Fitting a minibinder to the glycine-rich loops of an adhesin

How does a helix grip a surface that has few large side chains to hold? This site on an adhesin from Sinosporangium is made largely of glycine-rich loops. It presents exposed backbone, several threonines and valines, and a leucine, with acidic residues scattered among them. The binder is a 77-residue minibinder that meets the site with its second and third helices. All structures and binding outcomes here come from computation, and none has been measured.

Target sequence: MKRMALAGLAVGAGLLLTACEFDVNLGASEQEAKTYDLSADVTHLVVEAKVGDVVVNESDRKGVRVTETLQWRSSKPVTERPVDDKKLTLRYTCERAIVSDCGVHYKVEVPRGLNIRVDNGVGTVTLRNLSGEFTVVSGTGDIEGAGITSKRADAESGTGRVDLAFAGAPDEVTIKTGVGDASLRVPDSGYNVEGDSGLGEVTVQIKDDPASPRRLEVTAGTGEVEVLKS

Starting binder: FEEFEKELEELFEEFLEKLKKVKDEGAEAMLKEAEKYEKNVKKLFEKYKDKLDEKKMRKYYKEFRDKMIDKLKEALR

Co-folded model of the target and the binder:
């Protein structure tokens, strides 16, 4: 939409002009947020999101705190938080109405060392300070991680940027993106490093040590690859 | 070179339409579509590698890809 410069209608002194200036969207989306404190003895977290952003923050805490921000136009998403065999799963369903803009944004605060999986269809996945093993799979959207001390991490996006920054030297990192750029930043240490791109440039700023037990693999199908020092 | 540009745009439009159909099915379905698109773009490069300047094709594709990723993010939200 190229008409953002046409907002010069704000110069209203009359009541009618003032009343007409708010942005009215027919079928405007509704929003609801709710926070859950889950004290169950949990060792694994799975987030199954479809459309929405996912934030996972690790802190020095017991238990998991989940904030779900629901957005919809016609039917409210139905969320579930089942726990089975110490695995917490966050998931939701949306009604199949054709006008449904239905999604859930997740903000999850986790204890140290939790094993984490995020499956996200559309949206950004943001990871902060994780120390447990994790796997992130995103359809369309960026994966951004910082302050990571995890030993093993696997992040893949179909379309979007994958950018992980480690604060401690990992043992095994795999980053893949089909369409988009991939970037990995790790502390200066010895690594067996492989960077590859089908149609883009590859920049590796750490010296490859094939004898190292620490393995880094960063792949972009059609984009740029960077492996950088912290 | 116009043929390369047109075929690339057609691949992208097909990719976008397929993503729209599966966006509510989750990440795995969308990854599968991205993998198909990636392979088709690579095949398109192979088709023209001896007919066109590869450096020029790569430069054009980089600019195209960056713009198209932005369009995908907007269209699928």
């Amino acid at each position: 939409m190229k008409r953002m410069a046409l907002a010069g209608l704000a110069v209203g002194a009359g009541l009618l002009l003032t009343a007409c200036e708010f942005d009215v969207n027919l079928g405007a989306s509704e929003q609801e947020a709710k926070t859950y404190d889950l004290s169950a003895d949990v060792t694994h977290l799975v987030v199954e999101a479809k459309v929405g952003d996912v934030v996972v923050n690790e802190s020095d805490r017991k238990g998991v705190r989940v904030t779900e921000t629901l957005q919809w136009r016609s039917s409210k998403p139905v969320t579930e938080r089942p726990v089975d065999d110490k695995k917490l799963t966050l998931r939701y369903t949306c009604e199949r109405a054709i006008v449904s803009d239905c999604g859930v944004h997740y903000k999850v605060e986790v204890p140290r060392g939790l094993n984490i999986r995020v499956d996200n269809g559309v949206g950004t996945v943001t990871l902060r300070n994780l120390s447990g093993e994790f796997t992130v799979v995103s359809g369309t959207g960026d994966i951004e991680g910082a302050g990571i001390t995890s030993k093993r991490a696997d992040a893949e996006s179909g379309t979007g940027r994958v950018d992980l920054a480690f604060a401690g030297a990992p043992d095994e990192v795999t980053i893949k993106t089909g369409v988009g750029d991939a970037s990995l930043r790790v502390p200066d240490s010895g690594y067996n490093v492989e960077g590859d791109s089908g149609l883009g440039e590859v920049t590796v700023q750490i010296k490859d040590d094939p004898a190292s037990p620490r393995r880094l693999e960063v792949t972009a199908g059609t984009g740029e690859v960077e492996v950088l020092k912290s | 070179f116009e043929e390369f540009e047109k075929e690339l745009e057609e691949l992208f439009e097909e990719f976008l339409e397929k993503l729209k159909k599966v966006k509510d099915e989750g990440a795995e379905a969308m990854l599968k579509e991205a993998e198909k698109y990636e392979k088709n773009v690579k095949k398109l490069f192979e088709k023209y590698k001896d007919k066109l300047d590869e450096k020029k094709m790569r430069k054009y594709y980089k600019e195209f890809r960056d713009k198209m990723i932005d369009k995908l993010k907007e269209a699928l939200r």

Each variant is built on the template, meaning the best design so far, and compared with it. Replacements always belong to the binder. They arrive in groups, so any explanation that singles one out is an inference.

The bottom line on D24G, A34V and E38Q is poorer predicted binding. Binder E38 lies against target G221 and T222, whereas the glutamine moves to target G178 and hydrogen-bonds to its backbone. V34 keeps the alanine's contact with target G158, and position 24 stays peripheral. Elsewhere, binder R58 loses its hydrogen bond to the target L199 backbone, so the new bond comes at a price. The starting design remains the template.

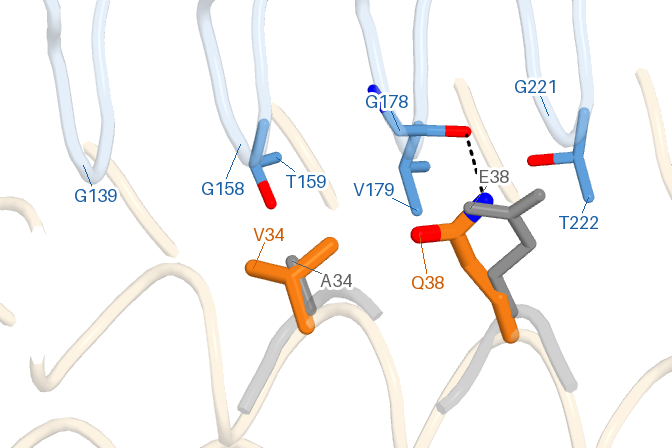
E38Q and A34V near target G158, G178 and T222, with old side chains in gray, new ones in orange and target residues in blue. Only one of the repeated predictions is pictured each time, with dashes for its possible hydrogen bonds; the discussion ignores those that don't recur across predictions.

The binder is next altered by R65Y, L72F and L76M, and its predicted grip loosens. Tyrosine covers target V179 and G180 but gives up the arginine's salt bridge to D181 and hydrogen bond to the T222 backbone. Binder F72 picks up target T140 as M76 lets go of it. The added aromatic surface apparently does not repay the polar losses, and the variant is dropped.

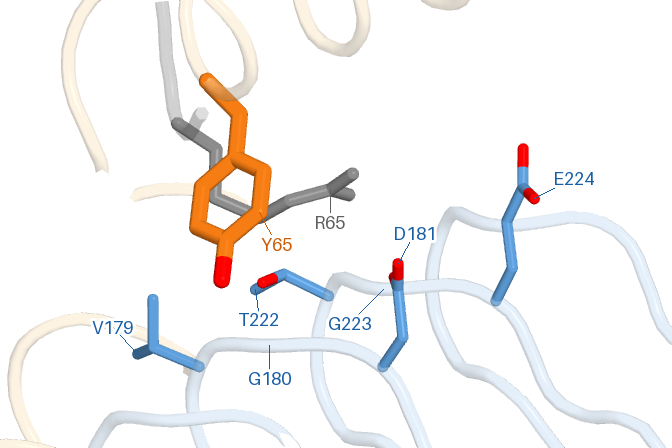
R65Y beside target V179, G180, D181 and T222.

Within the binder, A27P and R65Q together increase predicted affinity. Proline keeps the alanine's contacts with target V137 and S138 and adds D119 and N120. Its compact ring is generally well tolerated near the start of a helix. Glutamine trades the salt bridge for a hydrogen bond to target D181 and still bonds to T222, while binder K62 gains a salt bridge with target E224. This variant becomes the template.

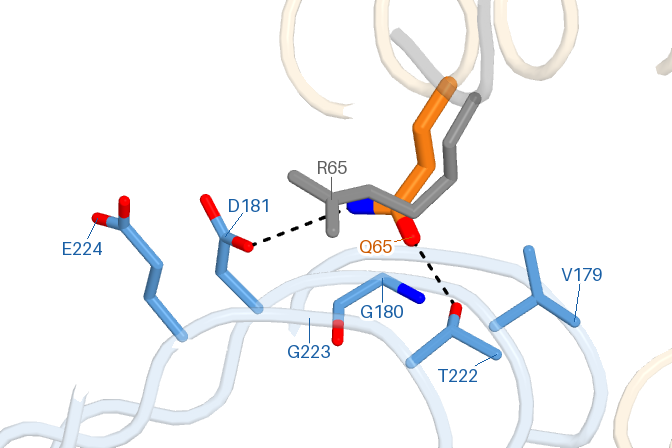
R65Q among target V179, D181, T222 and E224.

If this template is edited by E38D, F45N and Y61R, it is expected to bind far less strongly. The variant cannot be placed reliably on the target, so only the old contacts offer clues. Binder E38 rests on target G221 and T222, F45 covers target L199, and Y61 hydrogen-bonds to target T222. Shortening one side chain and removing two rings plausibly undermines this whole end of the interface. The template stands.

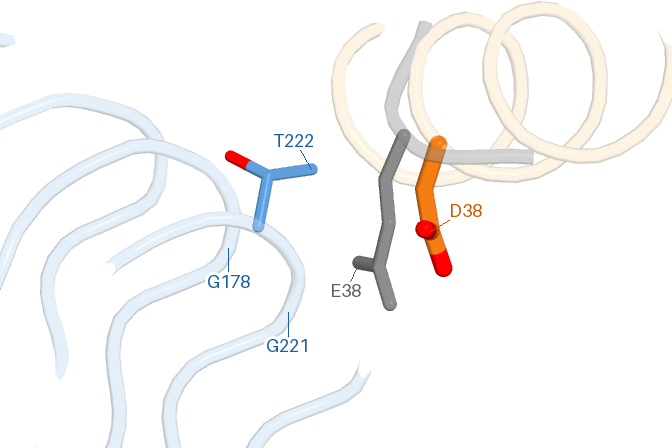
E38D near target G178, G221 and T222, with the variant laid onto the template's pose.

In the E28G, A34I and E38S variant, the modelled interaction is greatly weakened. Isoleucine reaches beyond target G158 to T159 and G178, yet binder L31 comes away from target V137, S157 and G158. Extra bulk at position 34 may prop the helix off the surface. Serine only grazes the loop that E38 rested on, and glycine at 28, which has no stable contact, may make the helix less stable. None is kept.

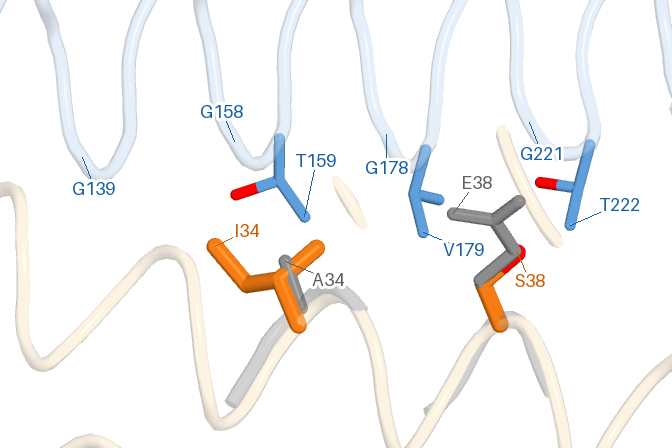
A34I and E38S near target G158, T159, G178 and T222.

For P27A, L31E and V41F, the verdict is much poorer predicted binding, and no dependable bound arrangement emerges. The variant removes the proline that spans target D119, N120, V137 and S138. It also puts a carboxylate where leucine lay against target V137 and E156, which probably invites repulsion. Binder V41 only brushed target L199, and the phenylalanine's effect is unclear. The template is unchanged.

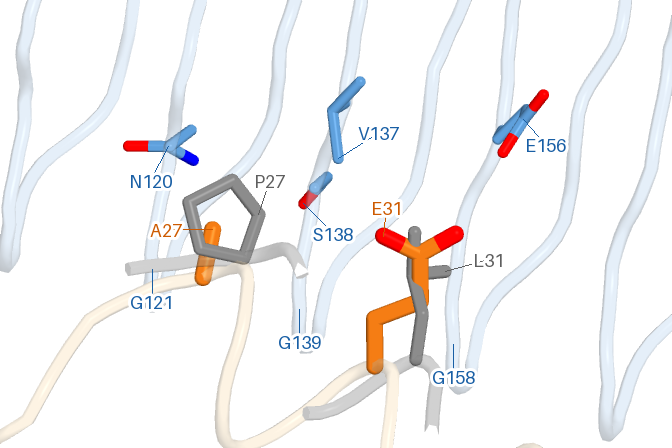
P27A and L31E near target N120, V137 and E156.

With F15L, M30V and E38Q, the binder's computed grip becomes much looser. Methionine stretches across target G121, V122 and G139, while the short, branched valine reaches only G139. Q38 again leaves target G221 and T222 for G178, and position 15 skims target T159 either way. New contacts from binder K23 to target S100 and from binder M68 to target V179 do not rescue the variant.

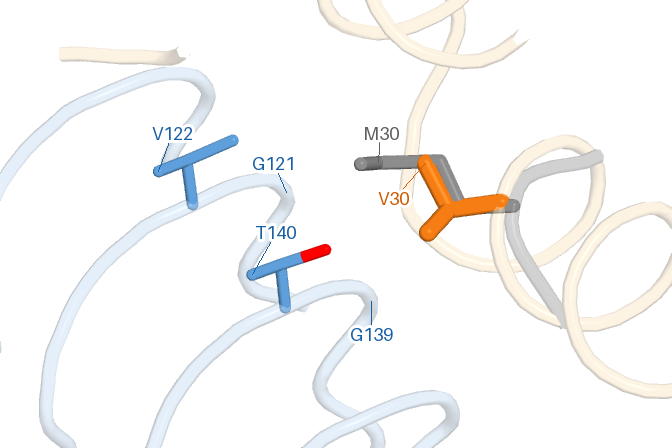
M30V beside target G121, V122, G139 and T140.

Introducing R58L, Q65R and R77T decreases predicted affinity. Leucine still touches target L199, but its side chain cannot hydrogen-bond to the backbone there as arginine did. R65 regains the salt bridge to target D181 without the glutamine's bond to T222, and T77 settles against target V51. The lost hydrogen bonds seem to outweigh these gains, so the template stays.

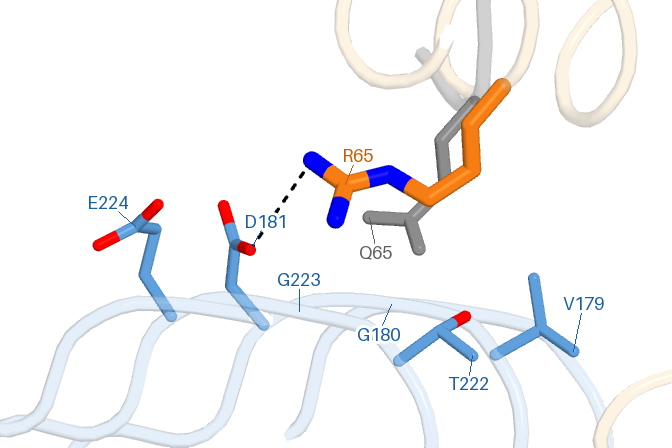
Q65R beside target V179, D181 and T222.

If the binder receives P27F and M30I, it is predicted to bind far less strongly. Phenylalanine keeps target D119 and V137 but loses N120 and S138, and isoleucine no longer reaches target V122. Binder L31 also shifts from target V137, E156 and S157 to G139. This suggests that the new shapes disturb the seating of helix 2, and both are discarded.

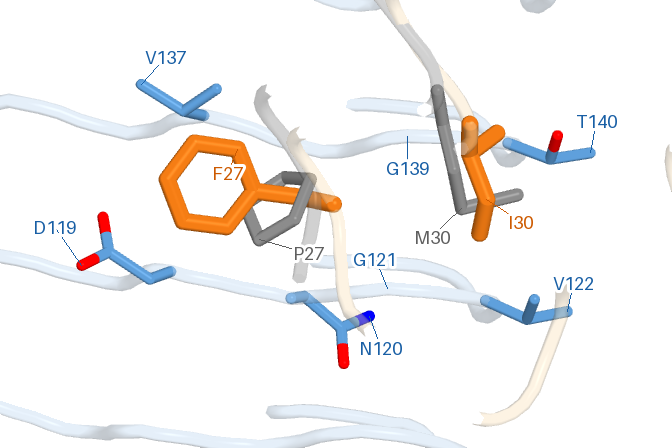
P27F and M30I near target D119, G121, V137 and G139.

In the V41D, L72F and L76Y variant, the computed interaction is sharply weakened. Position 72 moves from target T159 to T140, while tyrosine at 76 keeps target V122 but loses T140. Aspartate at 41 hardly meets target T222 and brings a charge with no evident partner. Binder P27, L31 and E38 also shed contacts, suggesting a disturbance that spreads along the interface. The template is retained.

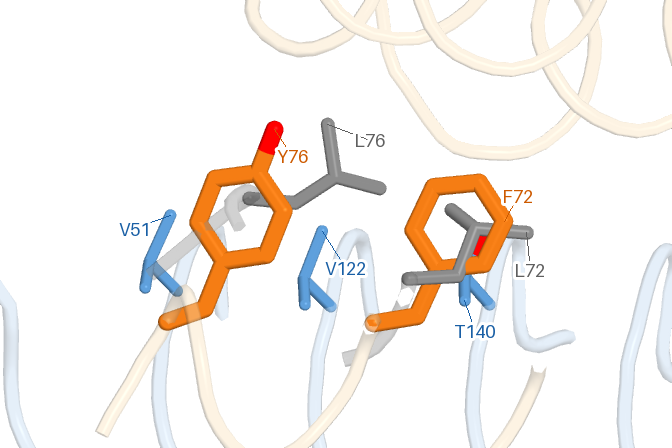
L76Y and L72F near target V51, V122 and T140, with the old binder laid onto the new pose.

The result for A34L, I69N and R77V is much poorer predicted binding. Leucine adds target T159 to the alanine's G158, but binder L31 loses the same contacts as it did with A34I, strengthening the inference that position 34 has little room. Asparagine gives up the isoleucine's close fit to target G160 and V179. V77 gains a hold on target V51, but the variant is set aside.

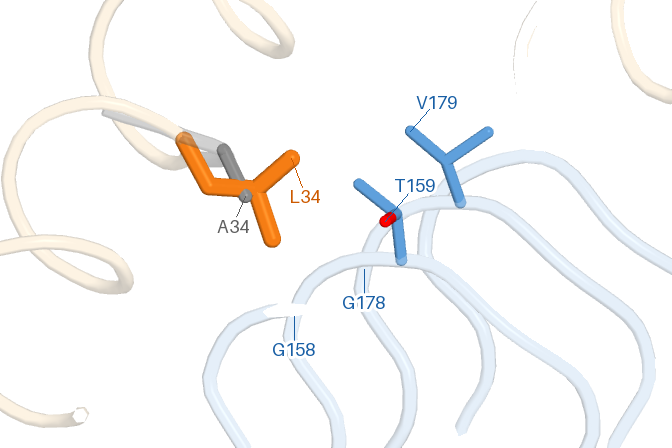
A34L beside target G158, T159, G178 and V179.

The binder is altered by P27D, Y61V and L76W, and its modelled grip loosens greatly. Aspartate places a negative charge close to target D119, a likely source of repulsion. Valine loses both the packing and the hydrogen bond that tyrosine made with target T222. Tryptophan keeps target V122 and T140 and adds F22, apparently too little to compensate. The template carries on unchanged.

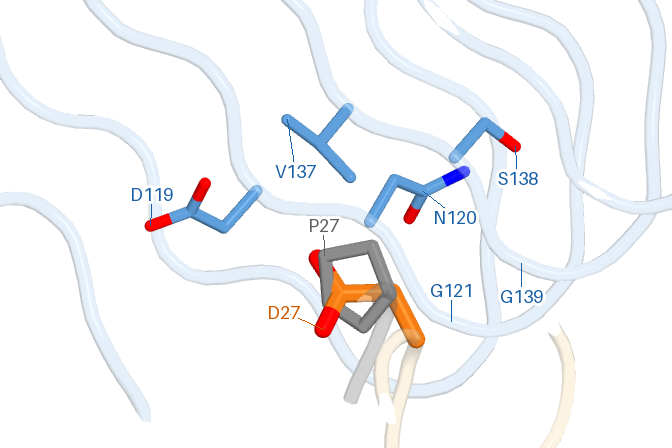
P27D near target D119, N120, V137 and S138.

Within the binder, F45W and R58M leave predicted affinity about the same. Both new side chains lie against target L199, as their predecessors did. Methionine loses the backbone hydrogen bond there, while binder Y61 gains contact with that leucine and binder Q65 bonds to the target T222 backbone. The arginine's bond therefore seems dispensable when other contacts make up for it. With no clear gain, the template stays.

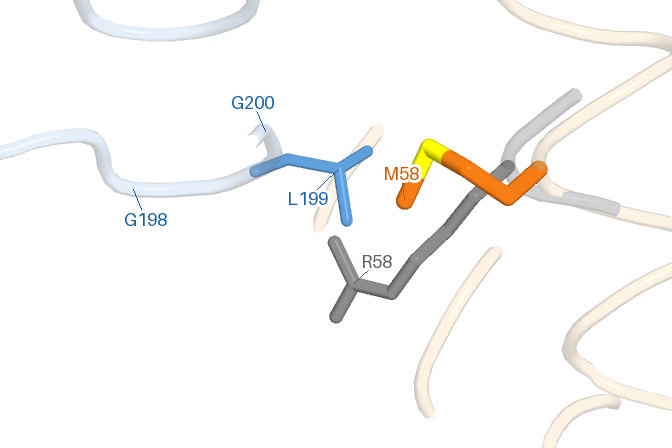
R58M beside target G198, L199 and G200.

If P27L and L31S are introduced, the binder is expected to bind far less strongly, and its position on the target becomes uncertain. In the template, P27 and L31 both meet target V137 and together cover a patch running from D119 to G158. A bulkier residue at 27 and a small polar one at 31 probably spoil that fit. Neither is carried forward.

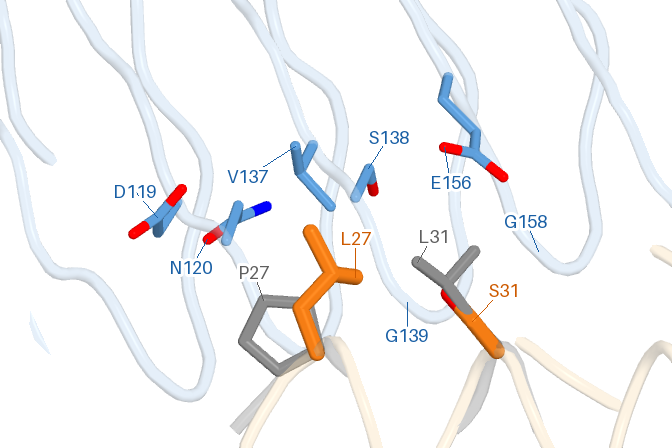
P27L and L31S near target D119, V137 and E156, with the variant laid onto the template's pose.

In the M30Q, L31I and Y37F variant, the predicted interaction is strengthened. Glutamine has roughly the reach of methionine, and although it loses target V122, it hydrogen-bonds to the backbones of G121 and T140 and to the T140 side chain. An amide plausibly suits such exposed loops. I31 keeps target E156 and G158 while releasing V137 and S157, so those two contacts are not essential in themselves. F37 stays on target V179. Despite binder E35 now lying near the like charge of target E156, this becomes the template.

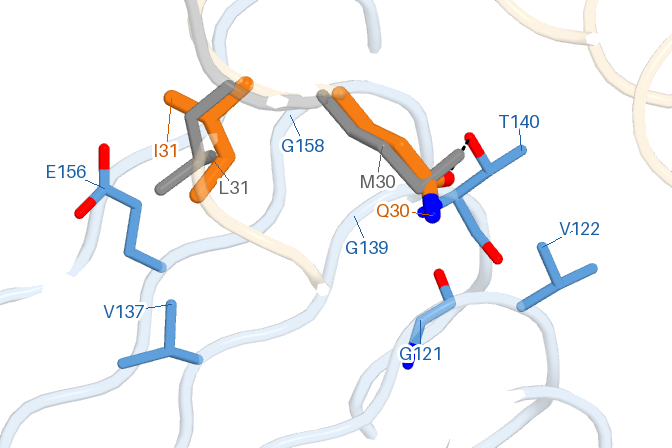
L31I and M30Q near target G121, T140, E156 and G158.

The bottom line on D24Q, P27F and K62Y is much poorer predicted binding. Phenylalanine leaves target V137 and S138 and moves onto G121, while binder Q30 loses hydrogen bonds to target G121 and T140, perhaps through crowding. Tyrosine at 62 forfeits the salt bridge to target E224, and position 24 loses its faint contacts. The template holds.

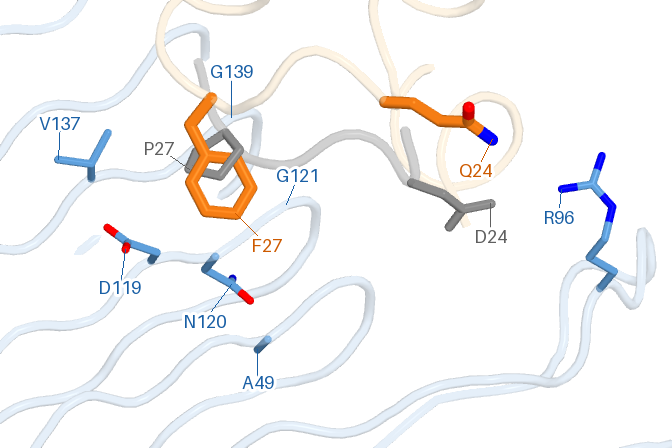
P27F and D24Q near target D119, N120, G121 and V137.

With I31K, R58Y and Q65L, the binder's predicted grip loosens. Lysine forms a salt bridge with target E156, and tyrosine exchanges the bond to the target L199 backbone for one to E224. Leucine, however, keeps only target V179 and cannot replace the glutamine's hydrogen bonds to D181 and T222. Binder Q30 also loses its bond to target G121. These losses appear to outweigh the new pairings, and the variant is not kept.

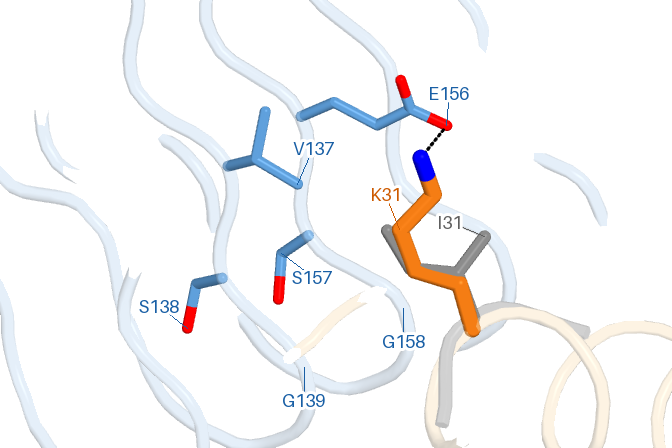
I31K beside target V137, E156 and G158.

The best design overall carries A27P, M30Q, L31I, Y37F and R65Q, and is predicted to bind far better than the starting binder.

Final sequence: FEEFEKELEELFEEFLEKLKKVKDEGPEAQIKEAEKFEKNVKKLFEKYKDKLDEKKMRKYYKEFQDKMIDKLKEALR

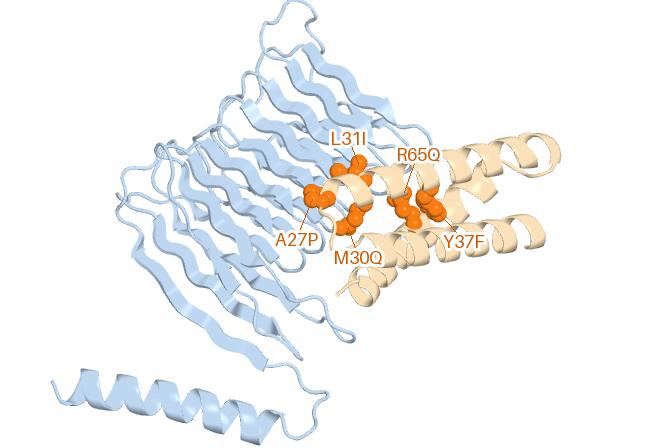
The whole final complex, with the target in pale blue, the binder in pale orange and side chains that differ from the start as orange spheres.

On helix 2, the predictions favor side chains that let the binder sit close to the loops. Proline at 27 fits against target D119, N120, V137 and S138, and glutamine at 30 bonds to target G121 and T140. An aliphatic residue at 31 and a small alanine at 34 meet target G158. Aromatic rings at 37 and 45 cover target V179 and L199, and glutamate at 38 reaches target G221 and T222.

On helix 3, they favor tyrosine at 61 for target T222 and glutamine at 65 to link target D181 and T222. Lysines at 62 and 73 pair with target E224 and D142, while isoleucine at 69 and leucine at 76 supply nonpolar packing. Position 58 lies against target L199, as arginine or, alongside W45, as methionine.

The predictions disfavor variants with bulk at 27 or 34, branched valine or isoleucine at 30, acids at 27 or 31, or lost hydrogen bonds at 61 and 65. Larger rings at 72 and 76 bring no evident benefit. Each preference is inferred from grouped replacements, but together they point to a close-fitting binder that offers hydrogen-bond partners to the target's exposed loops.